# Reading a nanobody interface on a MoaD/ThiS family protein

The target is a MoaD/ThiS family protein from Planctomycetota, or possibly one domain of it.

Target sequence: MLRGKDRADEIEHRRLTTSTTITIHVPRELRVECNGARELSLSASSVRAALDELKRQLPTLYRNICDETGAVRRHLNLFVNSAHVRERQGLETVLVPGDTLFILPAVSGG

The binder is a nanobody of 112 residues. Both chains are numbered sequentially, without an antibody numbering scheme.

Starting design: EVQLVESGGGLVQAGGSLRLSCVASGITFGDDFQAWYRQPPGNERDWVATIRGGRPSYADSVKGRFTVSRDNAKNTLYLQMNSLEPEDTATYYCWDAEYEIWGQGTLVTVSS

The site centers on the target's strand residues Phe79, Phe102 and Leu104, beside a loop that includes Asn81 and Ser82. Charged residues, including Arg28, Arg38, Arg86 and Glu87, lie around it.

All structures and outcomes here are a model's predictions, unverified by experiment. Each step edits the incumbent, the best design so far, and is judged against it.

## CDR2 near the target's Ser82 and Glu87

Step 1. The binder's Tyr58 only grazes the target's Glu87. How does Tyr58→Gly change affinity?

Result: It probably raises it, and this variant becomes the incumbent. Gly58 has no steady target contact. Elsewhere, the binder's Ala97 settles against the target's Leu104, while its Glu100 loses a salt bridge to Arg31. Glycine may let the binder seat differently, but the contacts offer no clear explanation.

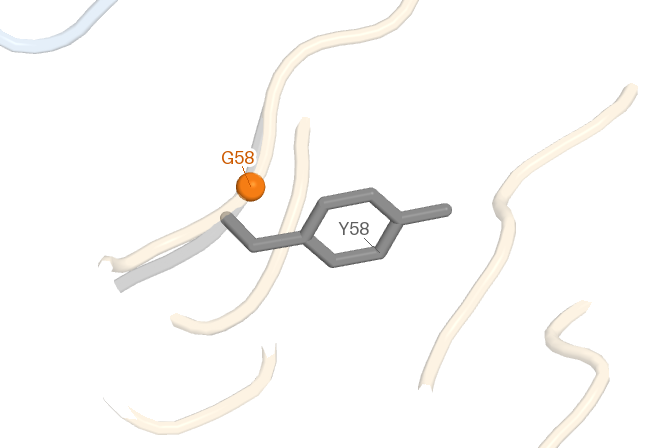
Tyr58→Gly, with no target residue near enough to draw; close-ups show old side chains in gray, new ones in orange and target residues in blue. Here and below, any dashes link polar atoms that lie close in one sampled model; the description keeps to bonds found in a majority of the models.

Step 2. The binder's Pro56 brushes the target's Ser82, and Gly58 has no lasting contact. Would a variant with Pro56→Ala and Gly58→Tyr bind better or worse?

Result: Far worse, the model predicts. Ala56 has no steady contact, Tyr58 grazes Glu87 again, and the binder's Arg52 loses its hydrogen bonds to the target's Asn81 and Thr100. Undoing the previous edit probably costs something, and removing a rigid proline may also loosen CDR2.

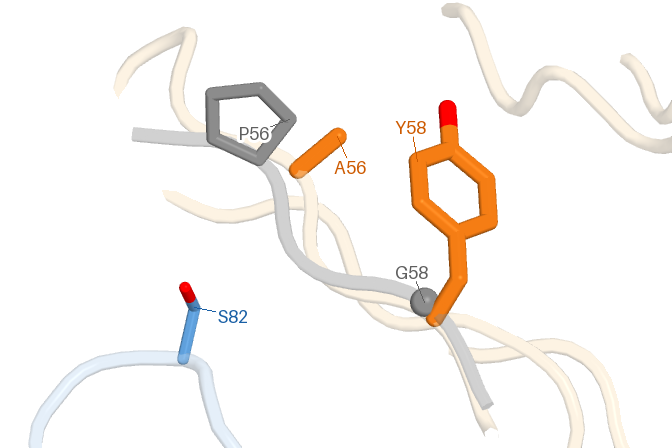
Pro56→Ala and Gly58→Tyr, with the target's Ser82.

## CDR3 and the charged rim

Step 3. The binder's Ala97 rests against the target's Leu104. Does Ala97→Tyr hurt binding?

Result: Yes, predicted binding falls sharply. Tyr97 reaches the target's His25 and Phe102, hydrogen-bonds to Glu39 and makes a backbone hydrogen bond with Arg38, but leaves Leu104. The bulky ring may disturb a fit that suits alanine. More contacts need not mean a better design.

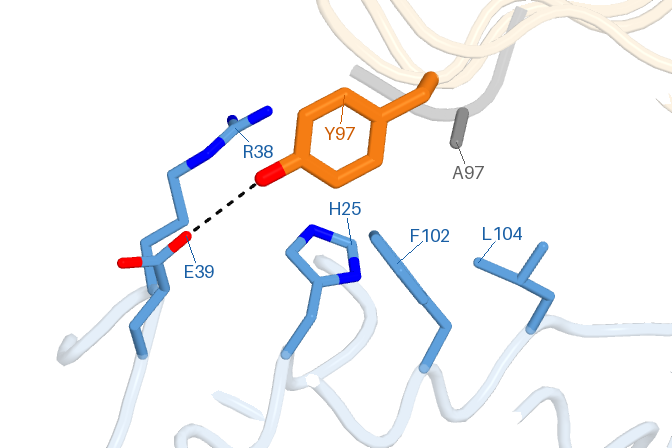
Ala97→Tyr, with the target's His25, Arg38, Glu39, Phe102 and Leu104.

Step 4. The binder's Glu98 forms a salt bridge with the target's Arg38, and Tyr99 lightly touches Arg28. How do Glu98→Thr and Tyr99→Phe together change affinity?

Result: They probably lower it. Thr98 and Phe99 make backbone hydrogen bonds with Arg38 and Arg28, respectively, and the binder's Glu100 gains salt bridges to Arg28 and Arg31. Losing both the charge pair with Arg38 and Ala97's contact with Leu104 may outweigh these gains, though neither edit is tested alone.

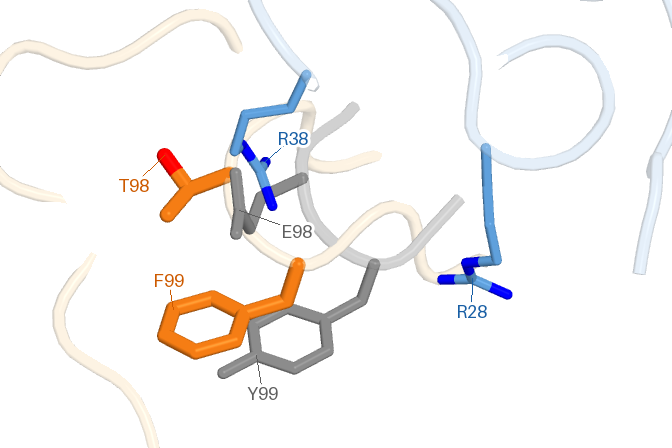
Glu98→Thr and Tyr99→Phe, with the target's Arg28 and Arg38.

Step 5. The binder's Ala59, in CDR2, skims the target's Arg86 and Glu87, while Tyr99 skims Arg28. Is a variant with Ala59→Arg and Tyr99→Ile worth ordering over the incumbent?

Result: No, binding is expected to drop. Arg59 brings a positive charge near Arg86, and Ile99 makes a backbone hydrogen bond with Arg28. The binder's Ser57 and Ala97 lose contact with Ala83 and Leu104, respectively. Repulsion is a plausible cause, but either edit could contribute.

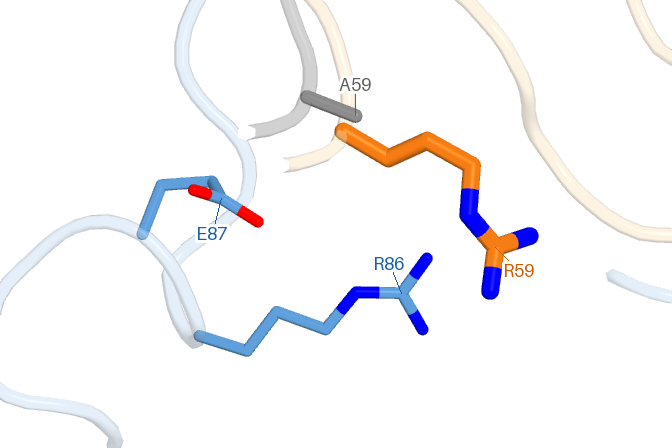
Ala59→Arg, with the target's Arg86 and Glu87.

## Contacts with the target's Ser82, Arg28 and strands

Step 6. The binder's Thr50 sits against the target's Ser82. Does Thr50→Arg hurt binding?

Result: Yes, the prediction is far worse, and the model cannot place the binder reliably. A long, charged side chain probably has no room where threonine meets this loop.

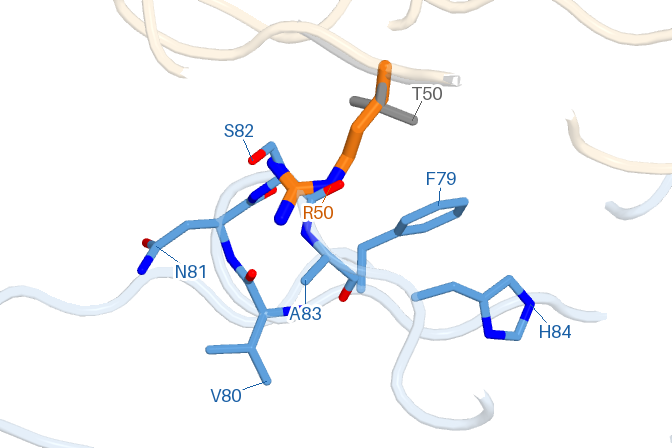
Thr50→Arg laid onto the earlier design's pose, with the target's Phe79 through His84.

Step 7. The binder's Glu100 hydrogen-bonds to the backbone of the target's Arg28 and lies against that residue and Pro105. How does Glu100→Arg change affinity?

Result: It probably lowers it greatly, and no dependable binding arrangement emerges. Arginine's side chain cannot accept a hydrogen bond as glutamate does, and its charge likely clashes with the target's nearby arginines.

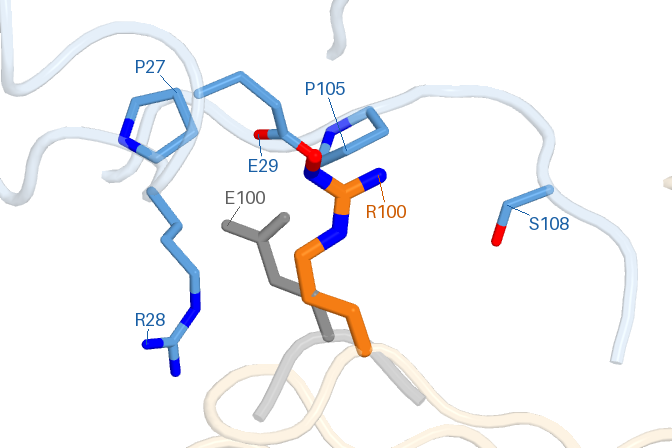
Glu100→Arg, with the target's Pro27, Arg28, Glu29, Pro105 and Ser108.

Step 8. The binder's Phe33, in CDR1, nestles against the target's Phe79, Phe102 and Leu104. Would the Phe33→Ile variant bind better or worse?

Result: Far worse in the model, which leaves its placement uncertain. Isoleucine is hydrophobic too, but its shorter, branched shape probably cannot cover this patch as a flat ring does.

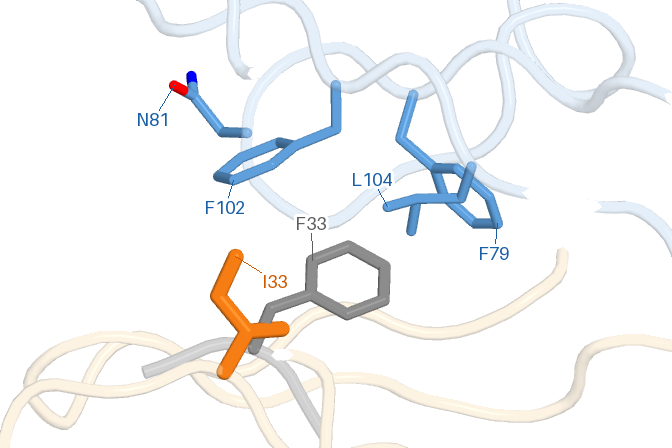
Phe33→Ile, with the target's Phe79, Asn81, Phe102 and Leu104.

Step 9. Phe33 still lies on that same patch in the incumbent. Does Phe33→Asn hurt binding?

Result: Yes, a large loss is predicted, again without a trustworthy complex. Asparagine likely covers too little of the patch, and these nonpolar side chains offer its amide no hydrogen-bond partner.

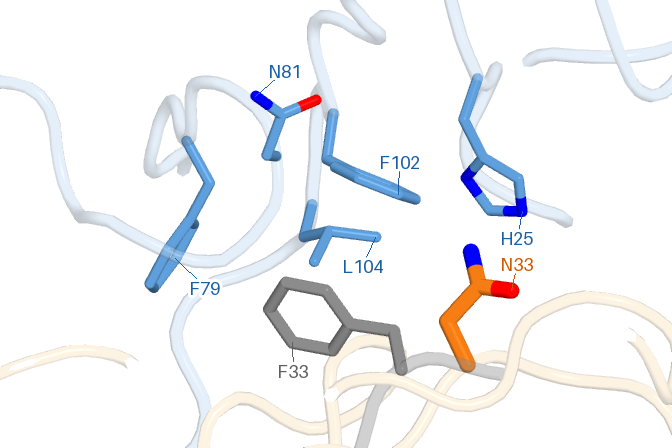
Phe33→Asn, with the target's His25, Phe79, Asn81, Phe102 and Leu104.

## Around the target's Asn81 and Phe102

Step 10. The binder's Arg52 hydrogen-bonds to the target's Asn81 and Thr100 and leans on Asn81 and Phe102. How does Arg52→Ser change affinity?

Result: It probably raises it, making this the incumbent. Ser52 contacts Ser82, and the binder's Trp95 now meets the target's Pro105. Arginine's hydrogen bonds may not have repaid the cost of confining a flexible, charged side chain here.

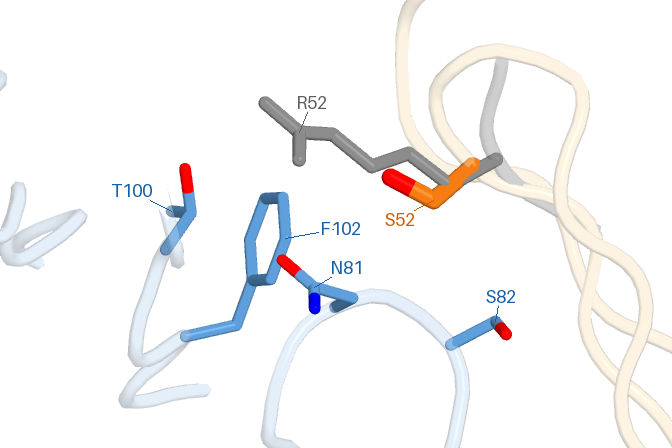
Arg52→Ser, with the target's Asn81, Ser82, Thr100 and Phe102.

Step 11. The binder's Asp32 has no steady target contact, and Ser52 touches the target's Ser82. Is a variant with Asp32→Asn and Ser52→Phe worth ordering over the incumbent?

Result: Yes, predicted binding improves, and both edits carry forward. Phe52 spans the target's Asn81, Ser82, Thr100 and Phe102, and the binder's Tyr99 gains a backbone hydrogen bond with Arg28. Asn32 makes no lasting contact. The ring's broad coverage is the likelier explanation, but the two effects cannot be separated.

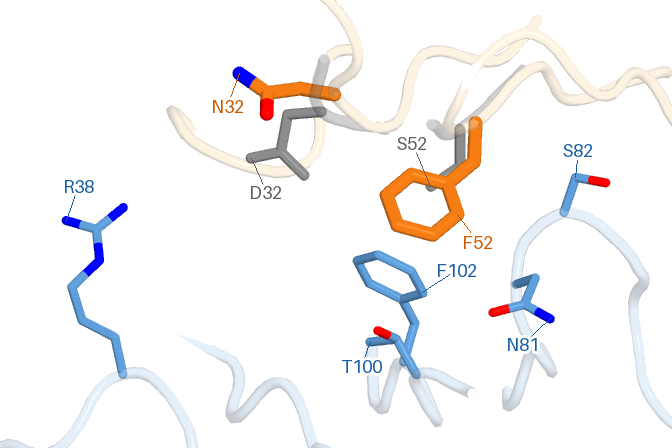
Asp32→Asn and Ser52→Phe, with the target's Arg38, Asn81, Ser82, Thr100 and Phe102.

Step 12. The binder's Phe33 covers the target's Phe79, Phe102 and Leu104, while Ser57 lies against Ser82 and Ala83. Do Phe33→Ile and Ser57→Leu together hurt binding?

Result: Yes, severely in the prediction, with no reliable placement. Isoleucine at 33 produced a similar loss alone, so this says little about Leu57.

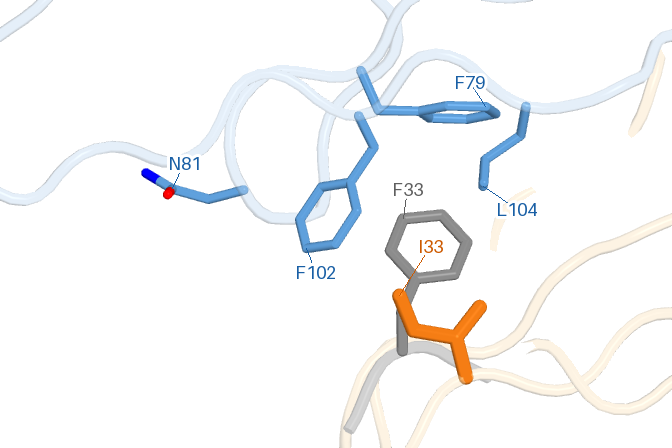
Phe33→Ile, with the target's Phe79, Asn81, Phe102 and Leu104.

Step 13. The binder's Phe33 occupies the hydrophobic patch, and Tyr99 has its backbone hydrogen bond with the target's Arg28. How do Phe33→Thr and Tyr99→Asn change affinity?

Result: They probably lower it greatly, and the model cannot settle on a complex. Removing the ring at 33 is the likely cause, given the other replacements there, though Asn99 may contribute.

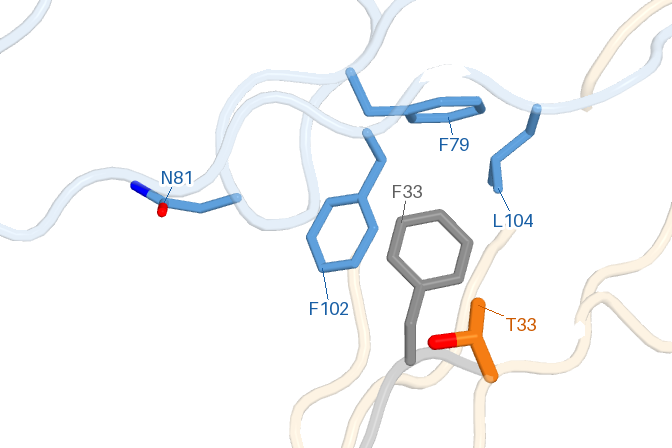
Phe33→Thr, with the target's Phe79, Asn81, Phe102 and Leu104.

## CDR2 along the target's loop

Step 14. The binder's Phe52 contacts the target's Asn81, Ser82, Thr100 and Phe102, and Ala59 grazes Arg86 and Glu87. Would a variant with Phe52→Val and Ala59→Leu bind better or worse?

Result: Worse, according to the model. Val52 no longer reaches Thr100, and Leu59 still only skims the same residues. Reduced coverage at 52 may explain the drop, although neither edit is isolated.

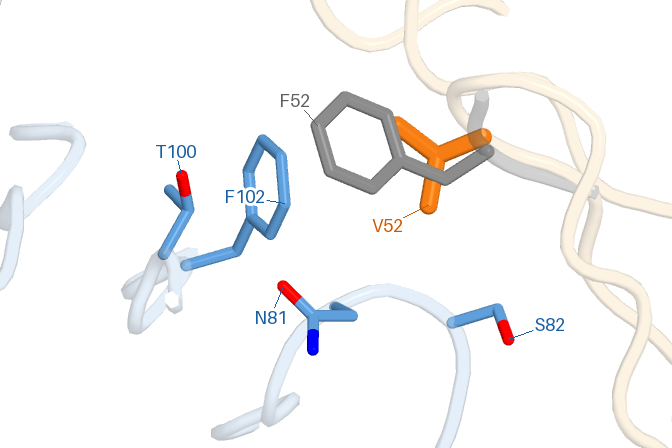
Phe52→Val, with the target's Asn81, Ser82, Thr100 and Phe102.

Step 15. The binder's Arg55 makes a backbone hydrogen bond with the target's Ser82. Does Arg55→Ser hurt binding?

Result: No, predicted binding is essentially unchanged, and the incumbent stays. Ser55 keeps the bond, suggesting that the side chain matters little.

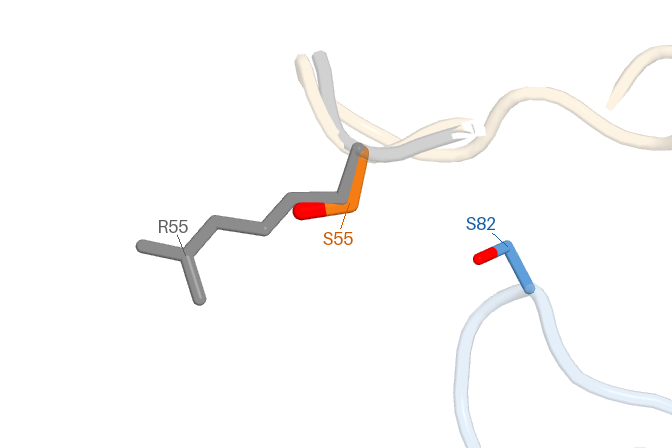
Arg55→Ser, with the target's Ser82.

Step 16. The binder's Ile51 has only slight contact with the target's Ser82. How does Ile51→Val change affinity?

Result: It probably leaves it about the same, so the edit is not kept. Val51 has no steady target contact, but there was apparently little to lose.

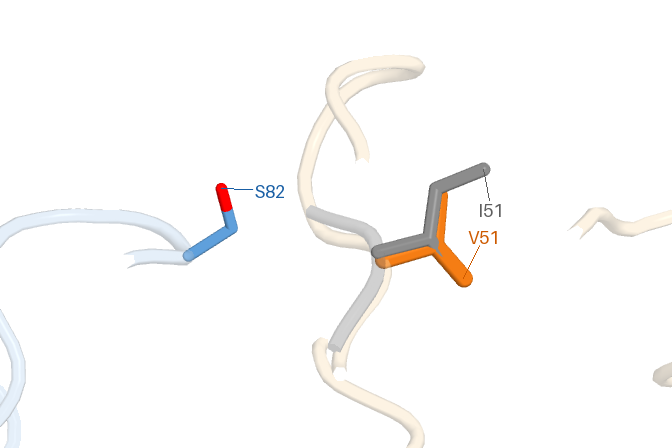
Ile51→Val, with the target's Ser82.

Step 17. The binder's Phe52 spans the target's Asn81, Ser82, Thr100 and Phe102, and Ser57 touches Ser82 and Ala83. Is a variant with Phe52→Met and Ser57→Ala worth ordering over the incumbent?

Result: No, binding is expected to weaken. Ala57 keeps serine's contacts, while Met52, like valine, misses Thr100. This suggests that a ring fits better at 52, though losing the hydroxyl at 57 could also matter.

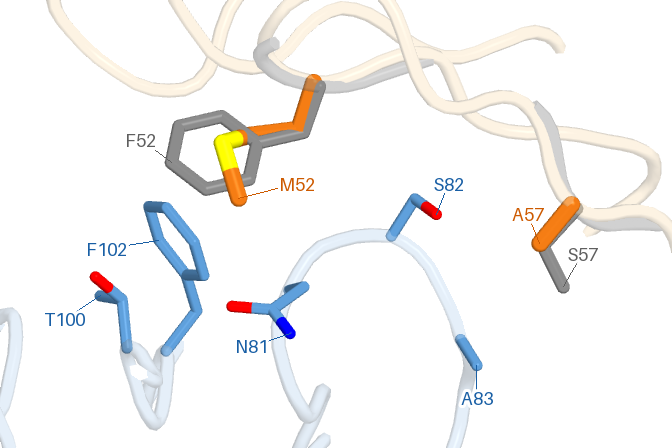
Phe52→Met and Ser57→Ala, with the target's Asn81, Ser82, Ala83, Thr100 and Phe102.

## What this target wants from a binder

The best design comes from step 11 and differs from the start by Asp32→Asn, Arg52→Phe and Tyr58→Gly. It is predicted to bind far better than the start, with a confidently modelled interface.

Final design: EVQLVESGGGLVQAGGSLRLSCVASGITFGDNFQAWYRQPPGNERDWVATIFGGRPSGADSVKGRFTVSRDNAKNTLYLQMNSLEPEDTATYYCWDAEYEIWGQGTLVTVSS

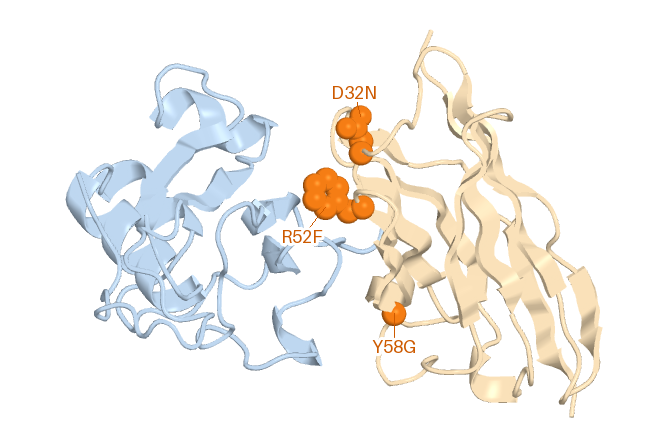
The whole final complex, with the target in pale blue, the binder in pale orange and side chains that differ from the start as orange spheres.

The predictions favor phenylalanine at binder position 33, covering the target's Phe79, Phe102 and Leu104. They also favor a ring at 52, reaching from Asn81 and Ser82 to Thr100 and Phe102, although that evidence comes from paired edits. Compact residues suit 50 and 97, glycine is preferred to tyrosine at 58, and Pro56 is probably worth keeping. The binder's Glu100 suits the target's Arg28, as Glu98 may suit Arg38.

Other modelled contacts go untested by edits: the binder's Trp47 lies against the target's Phe79, His84 and Glu87, Trp95 against Leu104 and Pro105, and Tyr37, Arg45 and Trp102 against Val107, while Asp46 pairs with Arg86.

Positions 51 and 55 tolerate the edits tried. The predictions argue against removing the ring at 33, adding bulk at 50 or 97, and placing positive charge near the target's arginines, at 100 and possibly at 59.